Side-chain changes in a minibinder directed at SdhE

The target is the FAD assembly factor SdhE from Gammaproteobacteria.

Target sequence: MRELDDLLMRWIETRYDNSTAAEISAFESLLALPDPEISAYLLKRQTPSIEAHGLIVRQILDTDSAG

Starting minibinder sequence: SSIKEVNKKGGDYTLIRPLYLSPNEVTLLVKRKSGSFELLNATVKDEKEADELYEALKKNIGLSFSKASAKVKVRKLKDGSFEVTIGDDIFIIQ

This is the structural model for those sequences.
């Protein structure tokens, strides 16, 4: 799904170099979820139940809106 | 899906997922054991092959290899599978 891949790539390009180990771990654990679940979070159809995922989803979405 | 590895297991890199941003390219997000991410690029002949490669790579998340190269060599075989060369490692995926 290209829209999700664009969001993920933008976070990698803009936030990764300045991210903490905890943020990088949260990003990786988000990507380990099934693709339908990742889509639901990034399209704002569902709120993550795990706080770390909620925080990293917010960062990904803020990166898109900042552009 | 079936995975055919030519090299023995054990490598510093793991396929996290494909990313599909261009009609003739598939980008591979990979992770080193050290925790850093890297992006590798595979070029194919057209958008149809890019779609097929993307789906084959999605079935093979977690694939490990010993050496990353920014360019990934891809050859589509007669049976519809892909020969994917990443550094010194060769995989047959579909």
């Amino acid at each position: 799904m290209r829209e999700l891949d664009d969001l993920l790539m933008r976070w990698i390009e803009t936030r990764y170099d300045n991210s903490t180990a905890a943020e990088i771990s949260a990003f990786e654990s988000l990507l380990a979820l099934p693709d339908p679940e990742i889509s639901a979070y990034l399209l704002k159809r569902q709120t993550p139940s795990i706080e770390a995922h909620g925080l990293i989803v917010r960062q990904i979405l803020d990166t898109d809106s900042a552009g | 899906s079936s995975i055919k590895e030519v090299n023995k297991k054990g490598g510093d890199y793991t396929l996290i997922r494909p990313l599909y941003l261009s009609p003739n390219e598939v980008t591979l997000l990979v992770k080193r054991k050290s925790g850093s991410f890297e992006l590798l690029n595979a070029t194919v002949k057209d958008e149809k092959e890019a779609d097929e490669l993307y789906e084959a790579l999605k079935k093979n998340i977690g694939l490990s290899f010993s050496k990353a190269s920014a360019k990934v060599k891809v050859r589509k075989l007669k049976d519809g599978s892909f020969e994917v060369t990443i550094g010194d490692d060769i995989f047959i995926i579909q």

All structures and binding outcomes described here are computational estimates, and none has been measured.

The first step applies L19Q/L21S/Y54N to the starting design, the initial baseline, and is predicted to be severely damaging. On the binder's first strand, L19 originally rests against target D5 and L8, and L21 against target M9, while Y54 on its first helix hydrogen-bonds to target D5. The variant cannot be placed reliably on SdhE. Polar replacements probably suit L8 and M9 poorly, and asparagine may be too short to reach D5. The changes are discarded.

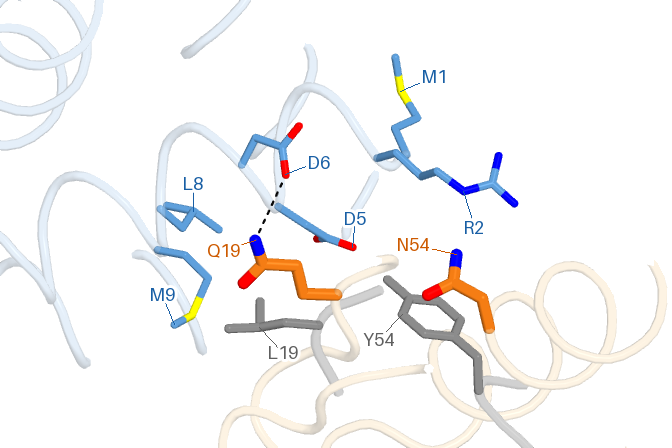
L19Q and Y54N near target M1, R2, D5, D6, L8 and M9, with old side chains in gray, new ones in orange and target residues in blue. The close-ups each come from a single predicted structure, whose polar contacts are dashed; the text goes by what most predictions agree on, which may be fewer bonds.

The next step, I16S/L19N/E47Q, is predicted to be strongly deleterious. In the baseline, the binder's first-strand I16 touches target L31, and its helical E47 forms a salt bridge with target R2. No dependable complex emerges, so the baseline stands. Removing two hydrophobic side chains and a complementary charge offers a likely explanation, although their shares cannot be separated.

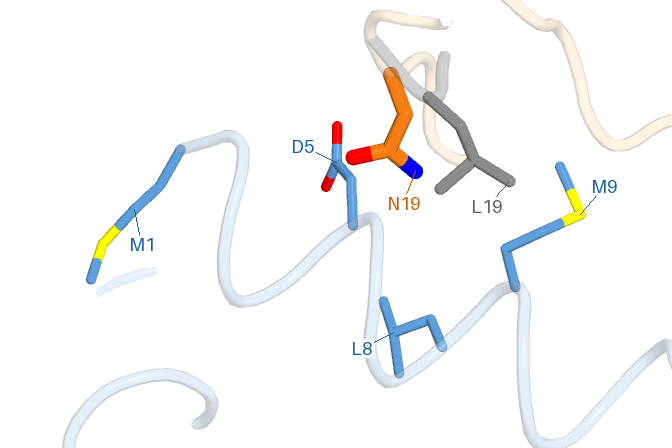
L19N with target M1, D5, L8 and M9, the variant superimposed on the baseline pose.

Y20F/P23D is predicted to be neutral and is not adopted. Losing the hydroxyl at binder position 20, on the first strand, removes a hydrogen bond to target R2, but the ring still lies against R2 and the backbone still bonds to target D5. The new loop residue D23 only grazes R2. The hydroxyl therefore seems dispensable, unless the two changes offset each other.

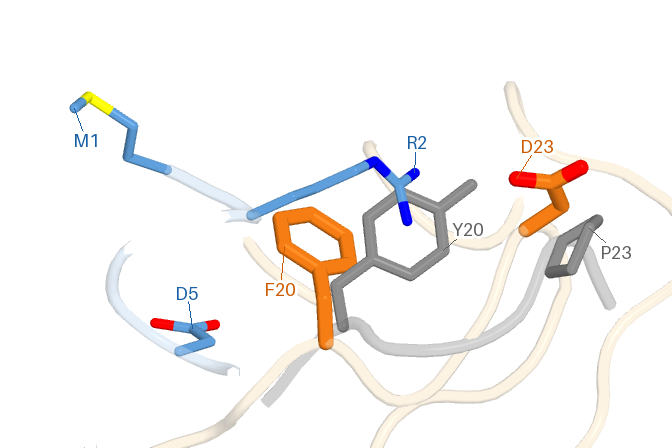
Y20F and P23D beside target M1, R2 and D5.

For L19Q/S36H/K58I, the predicted effect is highly damaging. Binder S36, on the third strand, has only marginal contact with target Y16, whereas helical K58 pairs with target D35, a salt bridge that isoleucine cannot make. The variant has no reliable binding mode and is dropped. A polar residue at position 19 again accompanies a large decline, suggesting that target L8 needs a nonpolar partner.

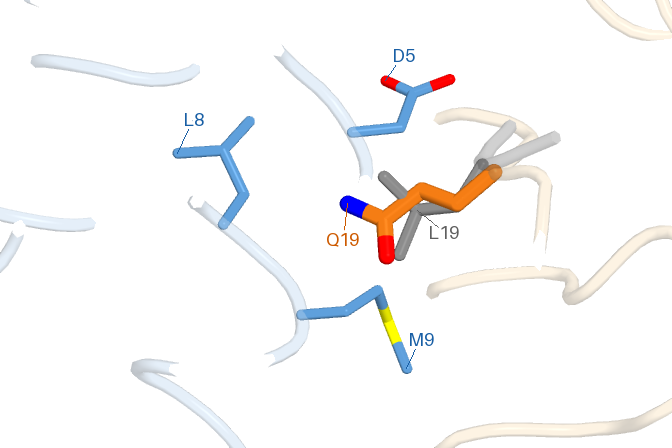
L19Q against target D5, L8 and M9.

L21H/K31N/F37S is predicted to be severely deleterious, leaving the baseline in place. Binder F37, on the third strand, sits among target Y16, I24 and F27, and K31 on the second strand forms a salt bridge with target E28. The variant's placement is uncertain, but serine presumably leaves that hydrophobic patch uncovered, asparagine gives up the charge pair, and histidine offers target M9 a more polar neighbor.

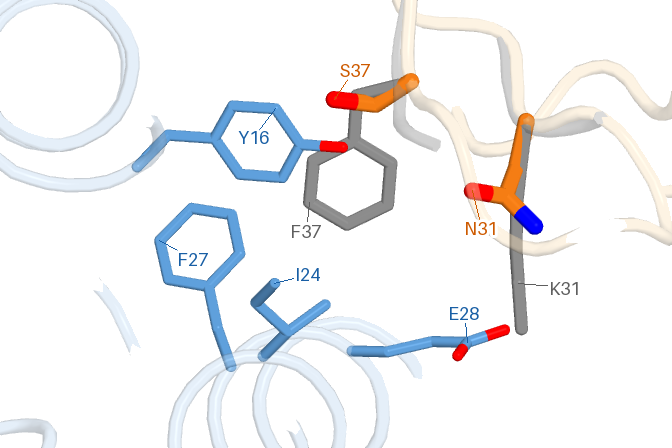
F37S and K31N with target Y16, I24, F27 and E28, the variant overlaid on the baseline pose.

The pair I16P/F37E is predicted to be strongly damaging and is set aside. Both original binder residues meet hydrophobic target side chains, and no credible arrangement is found after their replacement. Proline may distort the first strand near target L31, while glutamate would bring a charge to a largely nonpolar patch close to the target's acidic E28.

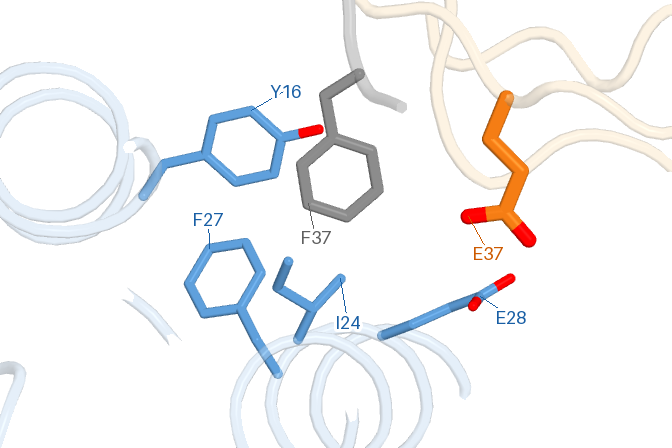
F37E with target Y16, I24, F27 and E28, the variant laid over the baseline pose.

With I16N/K31I, the step is predicted to be deleterious. Binder N16 scarcely reaches target L31, and I31 remains against target E28 but without a salt bridge. Elsewhere, binder L19 gains contact with target M9, and Y20 loses its hydrogen bond to target R2. Reduced packing and the missing charge pair plausibly account for the decline, and neither change is kept.

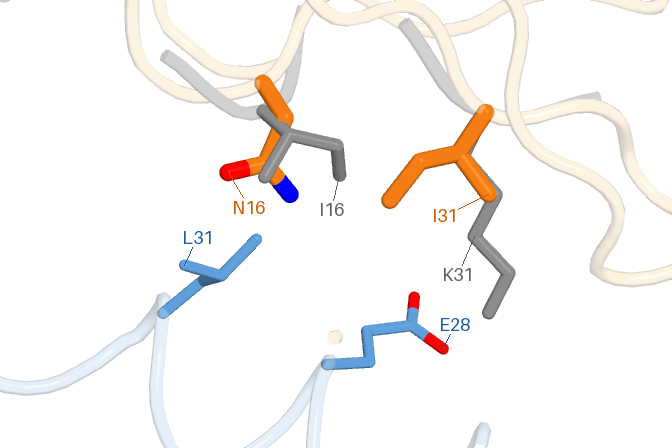
I16N and K31I beside target E28 and L31.

I16E/L21I/F37M is predicted to be damaging and is not retained. Binder positions 21 and 37 stay hydrophobic, though with altered shapes, while position 16 acquires a charge where isoleucine met target L31. That mismatch may contribute, but the modelled complex is too uncertain to show new contacts.

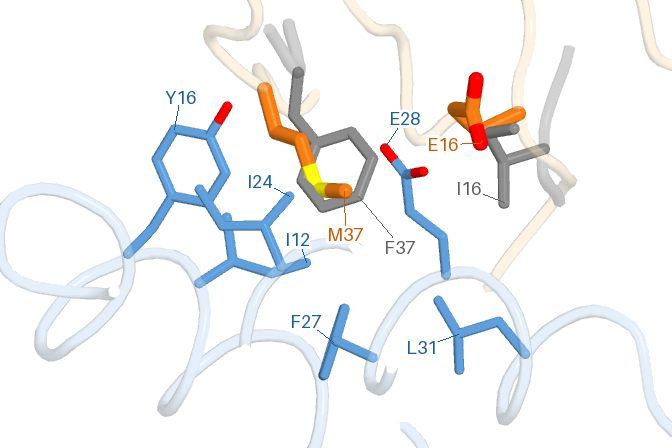
F37M and I16E among target I12, Y16, I24, F27, E28 and L31.

The combination Y20F/S36T/F37L is predicted to be advantageous and becomes the baseline. Binder L37 keeps the backbone hydrogen bond and side-chain contact with target Y16 but gives up target I24 and F27. Binder F20 stays against target R2, and T36 only brushes Y16. Elsewhere, binder L19 and T27 now meet target M9 and E47 lies against R2, while I16 leaves target L31 and R17 leaves target L8. The smaller leucine may let the sheet settle differently, although no single change can be credited.

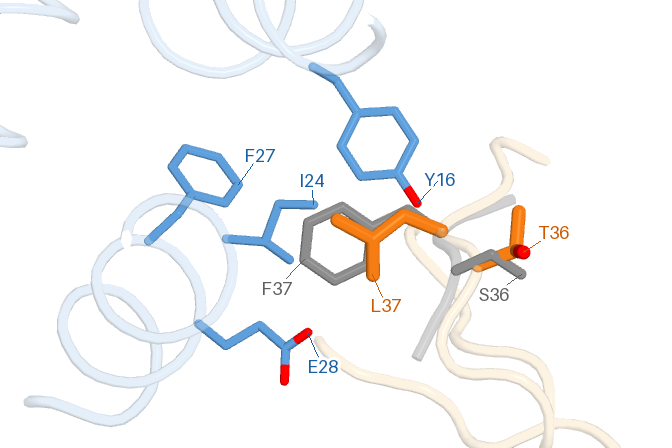
F37L and S36T near target Y16, I24, F27 and E28.

Against this baseline, R17I/E47A is predicted to be highly deleterious. Binder R17, on the first strand, lies along target L31 and forms a salt bridge with target D35, while E47 pairs with target R2. Neither replacement carries a charge, which probably explains why no trustworthy complex is obtained. Both original residues stay.

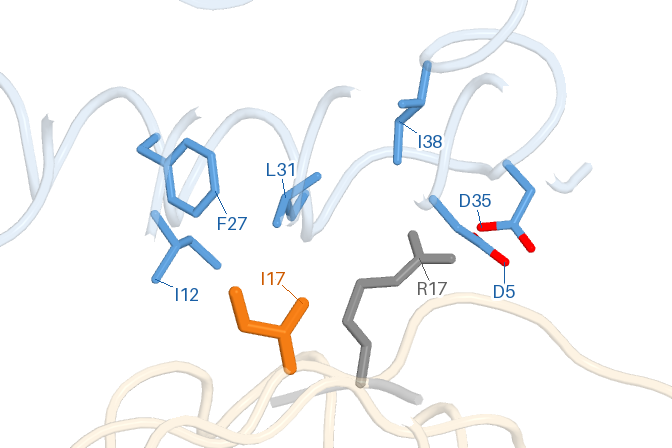
R17I with target D5, I12, F27, L31, D35 and I38.

F20Q/L37V/E47W is predicted to be severely damaging and is discarded. Binder Q20 adds a hydrogen bond to target R2 and V37 preserves the contacts with target Y16, but W47 makes no lasting contact in place of the salt bridge to R2. Binder L19 and T27 also withdraw from target M9, and L39 from target I12. New packing on target L31, L8 and D5 apparently cannot compensate for these losses.

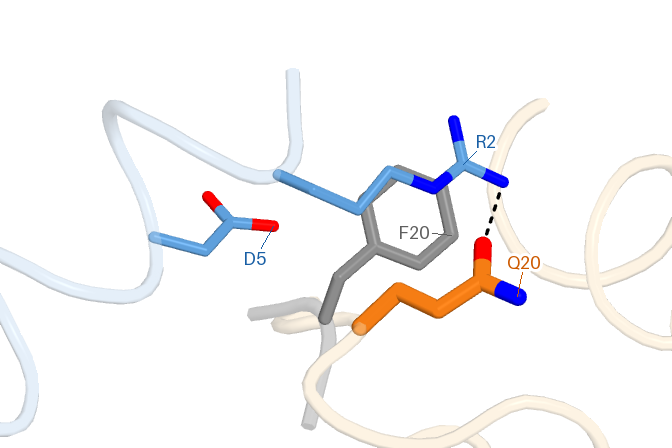
F20Q beside target R2 and D5.

The predicted effect of F20Q/K31E/L37S is strongly deleterious, so the baseline holds. Here binder Q20 loses target R2, as does helical D51, which had formed a salt bridge with it. Binder E31 hydrogen-bonds to target Y16 but places its negative charge near target E28, and S37 shifts its backbone bond from Y16 to target D17. Repulsion, together with the departure of binder L19 and T27 from target M9, probably outweighs the new polar contacts.

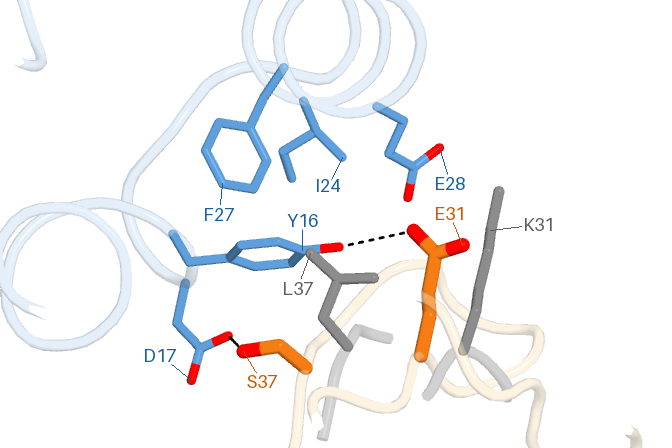
L37S and K31E among target Y16, D17, I24, F27 and E28.

R17G/F20E/G35V is predicted to be highly damaging and is not carried forward. Glycine removes the binder side chain spanning target L31 and D35, and glutamate replaces the ring on target R2 with an acid near target D5. Binder G35, which hardly meets target Y16, may also need a backbone conformation unsuited to valine. These remain inferences because the variant cannot be positioned with confidence.

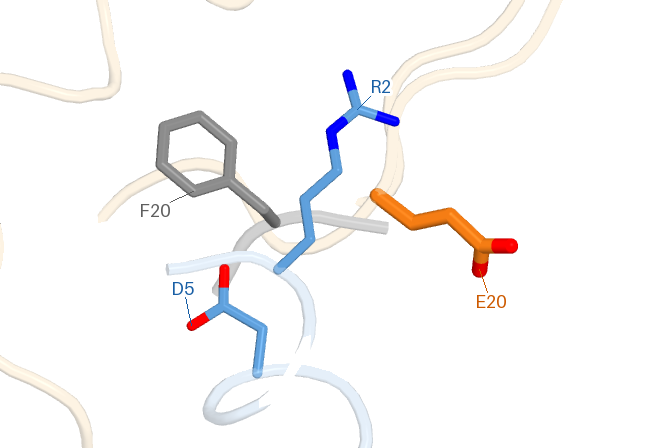
F20E near target R2 and D5.

The step E5K/F20Y/T36S is predicted to be deleterious and is dropped. Binder loop position 5 has no persistent target contact with either residue, and position 36 stays at the margin of target Y16. Binder Y20 recovers its hydrogen bond to target R2, but E47 no longer lies against that arginine and D51 loses its salt bridge to it. The hydroxyl may compete with the binder's acids for R2.

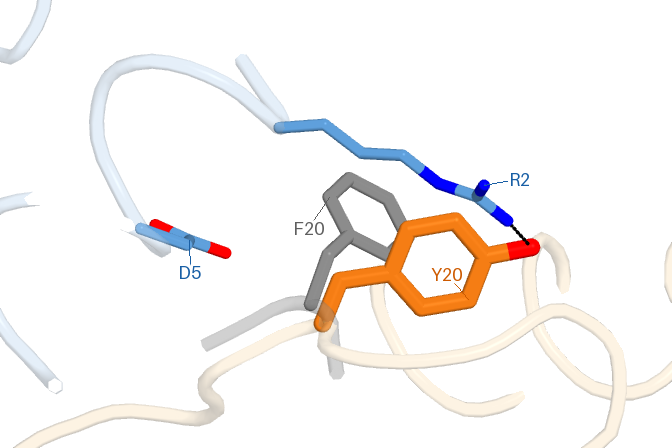
F20Y with target R2 and D5.

L21P/D51E is predicted to be damaging, and the baseline is unchanged. Binder P21 meets target M9 more fully than the leucine does, but E51 fails to maintain the salt bridge with target R2. The longer acid may have the wrong geometry despite its identical charge, and proline may also strain the strand.

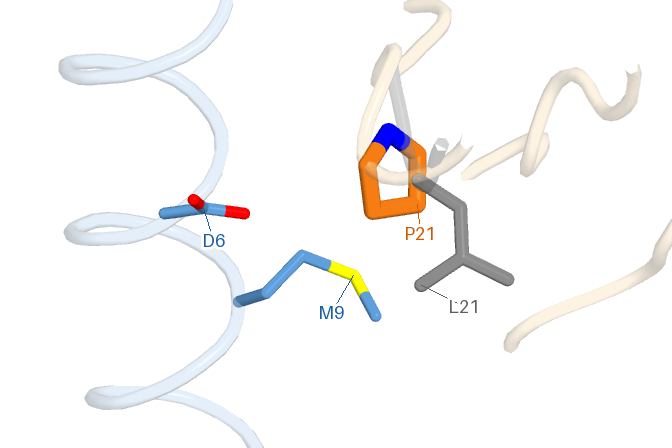
L21P beside target D6 and M9.

For L37H/L39M, the outcome is predicted to be severely deleterious. These third-strand leucines of the binder cover neighboring surfaces, L37 at target Y16 and L39 at target M9 and I12. With no reliable placement for the variant, one can only infer that a polar ring and a more flexible chain fit less well. Both leucines are kept.

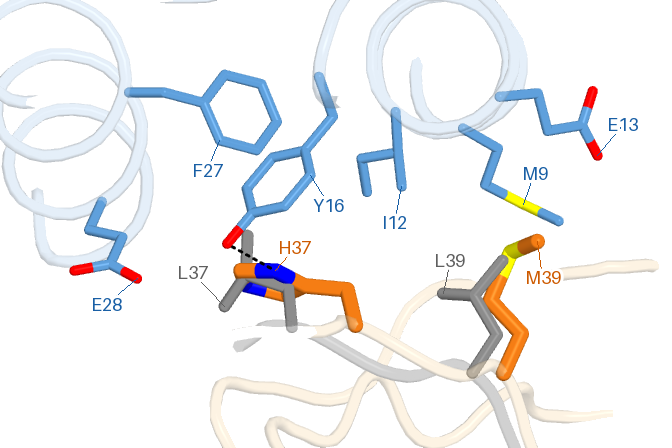
L37H and L39M among target M9, I12, E13, Y16, F27 and E28.

L19M/F20Y/T27F is predicted to be damaging and is set aside. Binder M19 retains target L8 and M9 but loses D5, while the new phenylalanine on the second strand touches M9, as the threonine does. Binder Y20 again hydrogen-bonds to target R2, and again the D51 salt bridge disappears, which supports the idea of competition without isolating it.

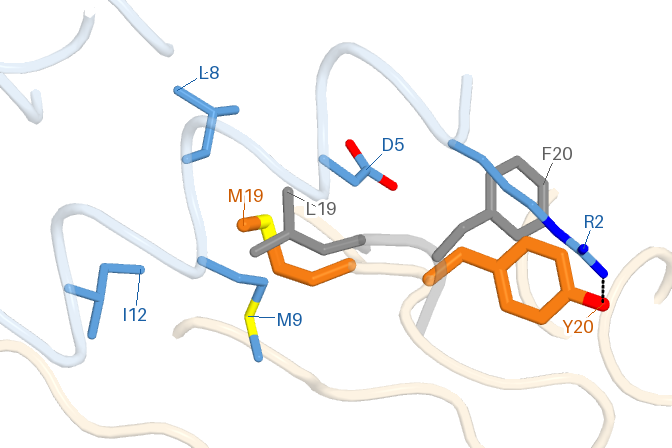
L19M and F20Y near target R2, D5, L8, M9 and I12.

P23D/T27A is predicted to be beneficial, and both changes are adopted. Binder D23, like the proline, only skims target R2, and A27 gives up the threonine's contact with target M9. Binder F20 and Y54 now rest against target D5, while E47 loses its packing on R2 but keeps the salt bridge. The direct contacts do not explain the gain. Added negative charge near R2 may help, or alanine may allow a closer approach, but the earlier neutral step containing P23D cautions against crediting aspartate alone.

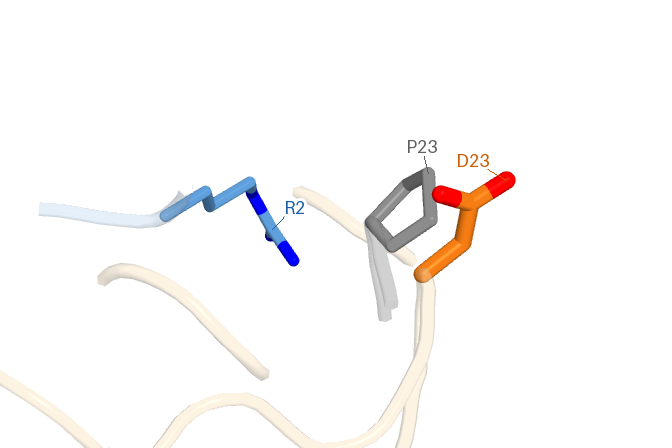
P23D beside target R2.

The best design overall thus carries Y20F/P23D/T27A/S36T/F37L. Together these changes are predicted to be strongly advantageous relative to the start, and the interface is modelled with confidence.

Final sequence: SSIKEVNKKGGDYTLIRPLFLSDNEVALLVKRKSGTLELLNATVKDEKEADELYEALKKNIGLSFSKASAKVKVRKLKDGSFEVTIGDDIFIIQ

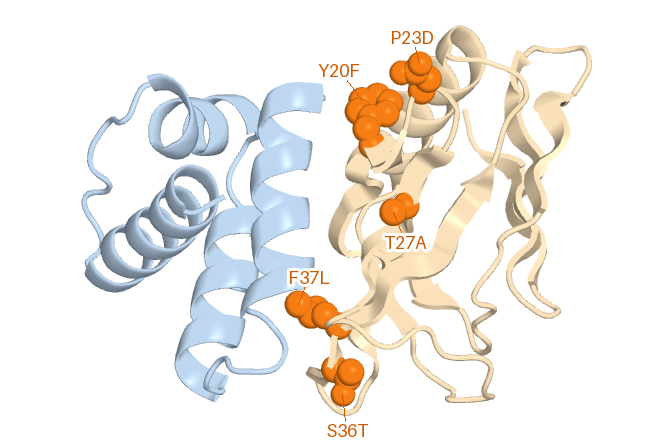
The final complex, with SdhE in pale blue, the binder in pale orange and side chains that differ from the start as orange spheres.

The predictions favor a binder whose sheet presents a hydrophobic face to the SdhE helices. Leucines supply it, with L19 on target L8 and M9, L21 on M9, L29 on I12, L39 on M9 and I12, and L37 on Y16 and, in the final model, F27 and E28. Binder loop residue I3 also meets target I12 and Y16. Backbone hydrogen bonds join binder position 37 to target Y16 and position 20 to target D5, which also bonds to binder Y54. The favored combination has phenylalanine at position 20 and a small residue at 27.

Around this face, the predictions favor complementary charges: binder R17 with target D5 and D35, K58 with D35, K31 with E28, and both E47 and D51 with R2. Because changes were always tested in groups, the cautions are patterns rather than single-residue rules. The predictions disfavor polar residues at binder positions 16, 19 and 37, proline in the first strand, an acid facing target E28, and new hydrogen bonds gained at the expense of salt bridges or hydrophobic packing.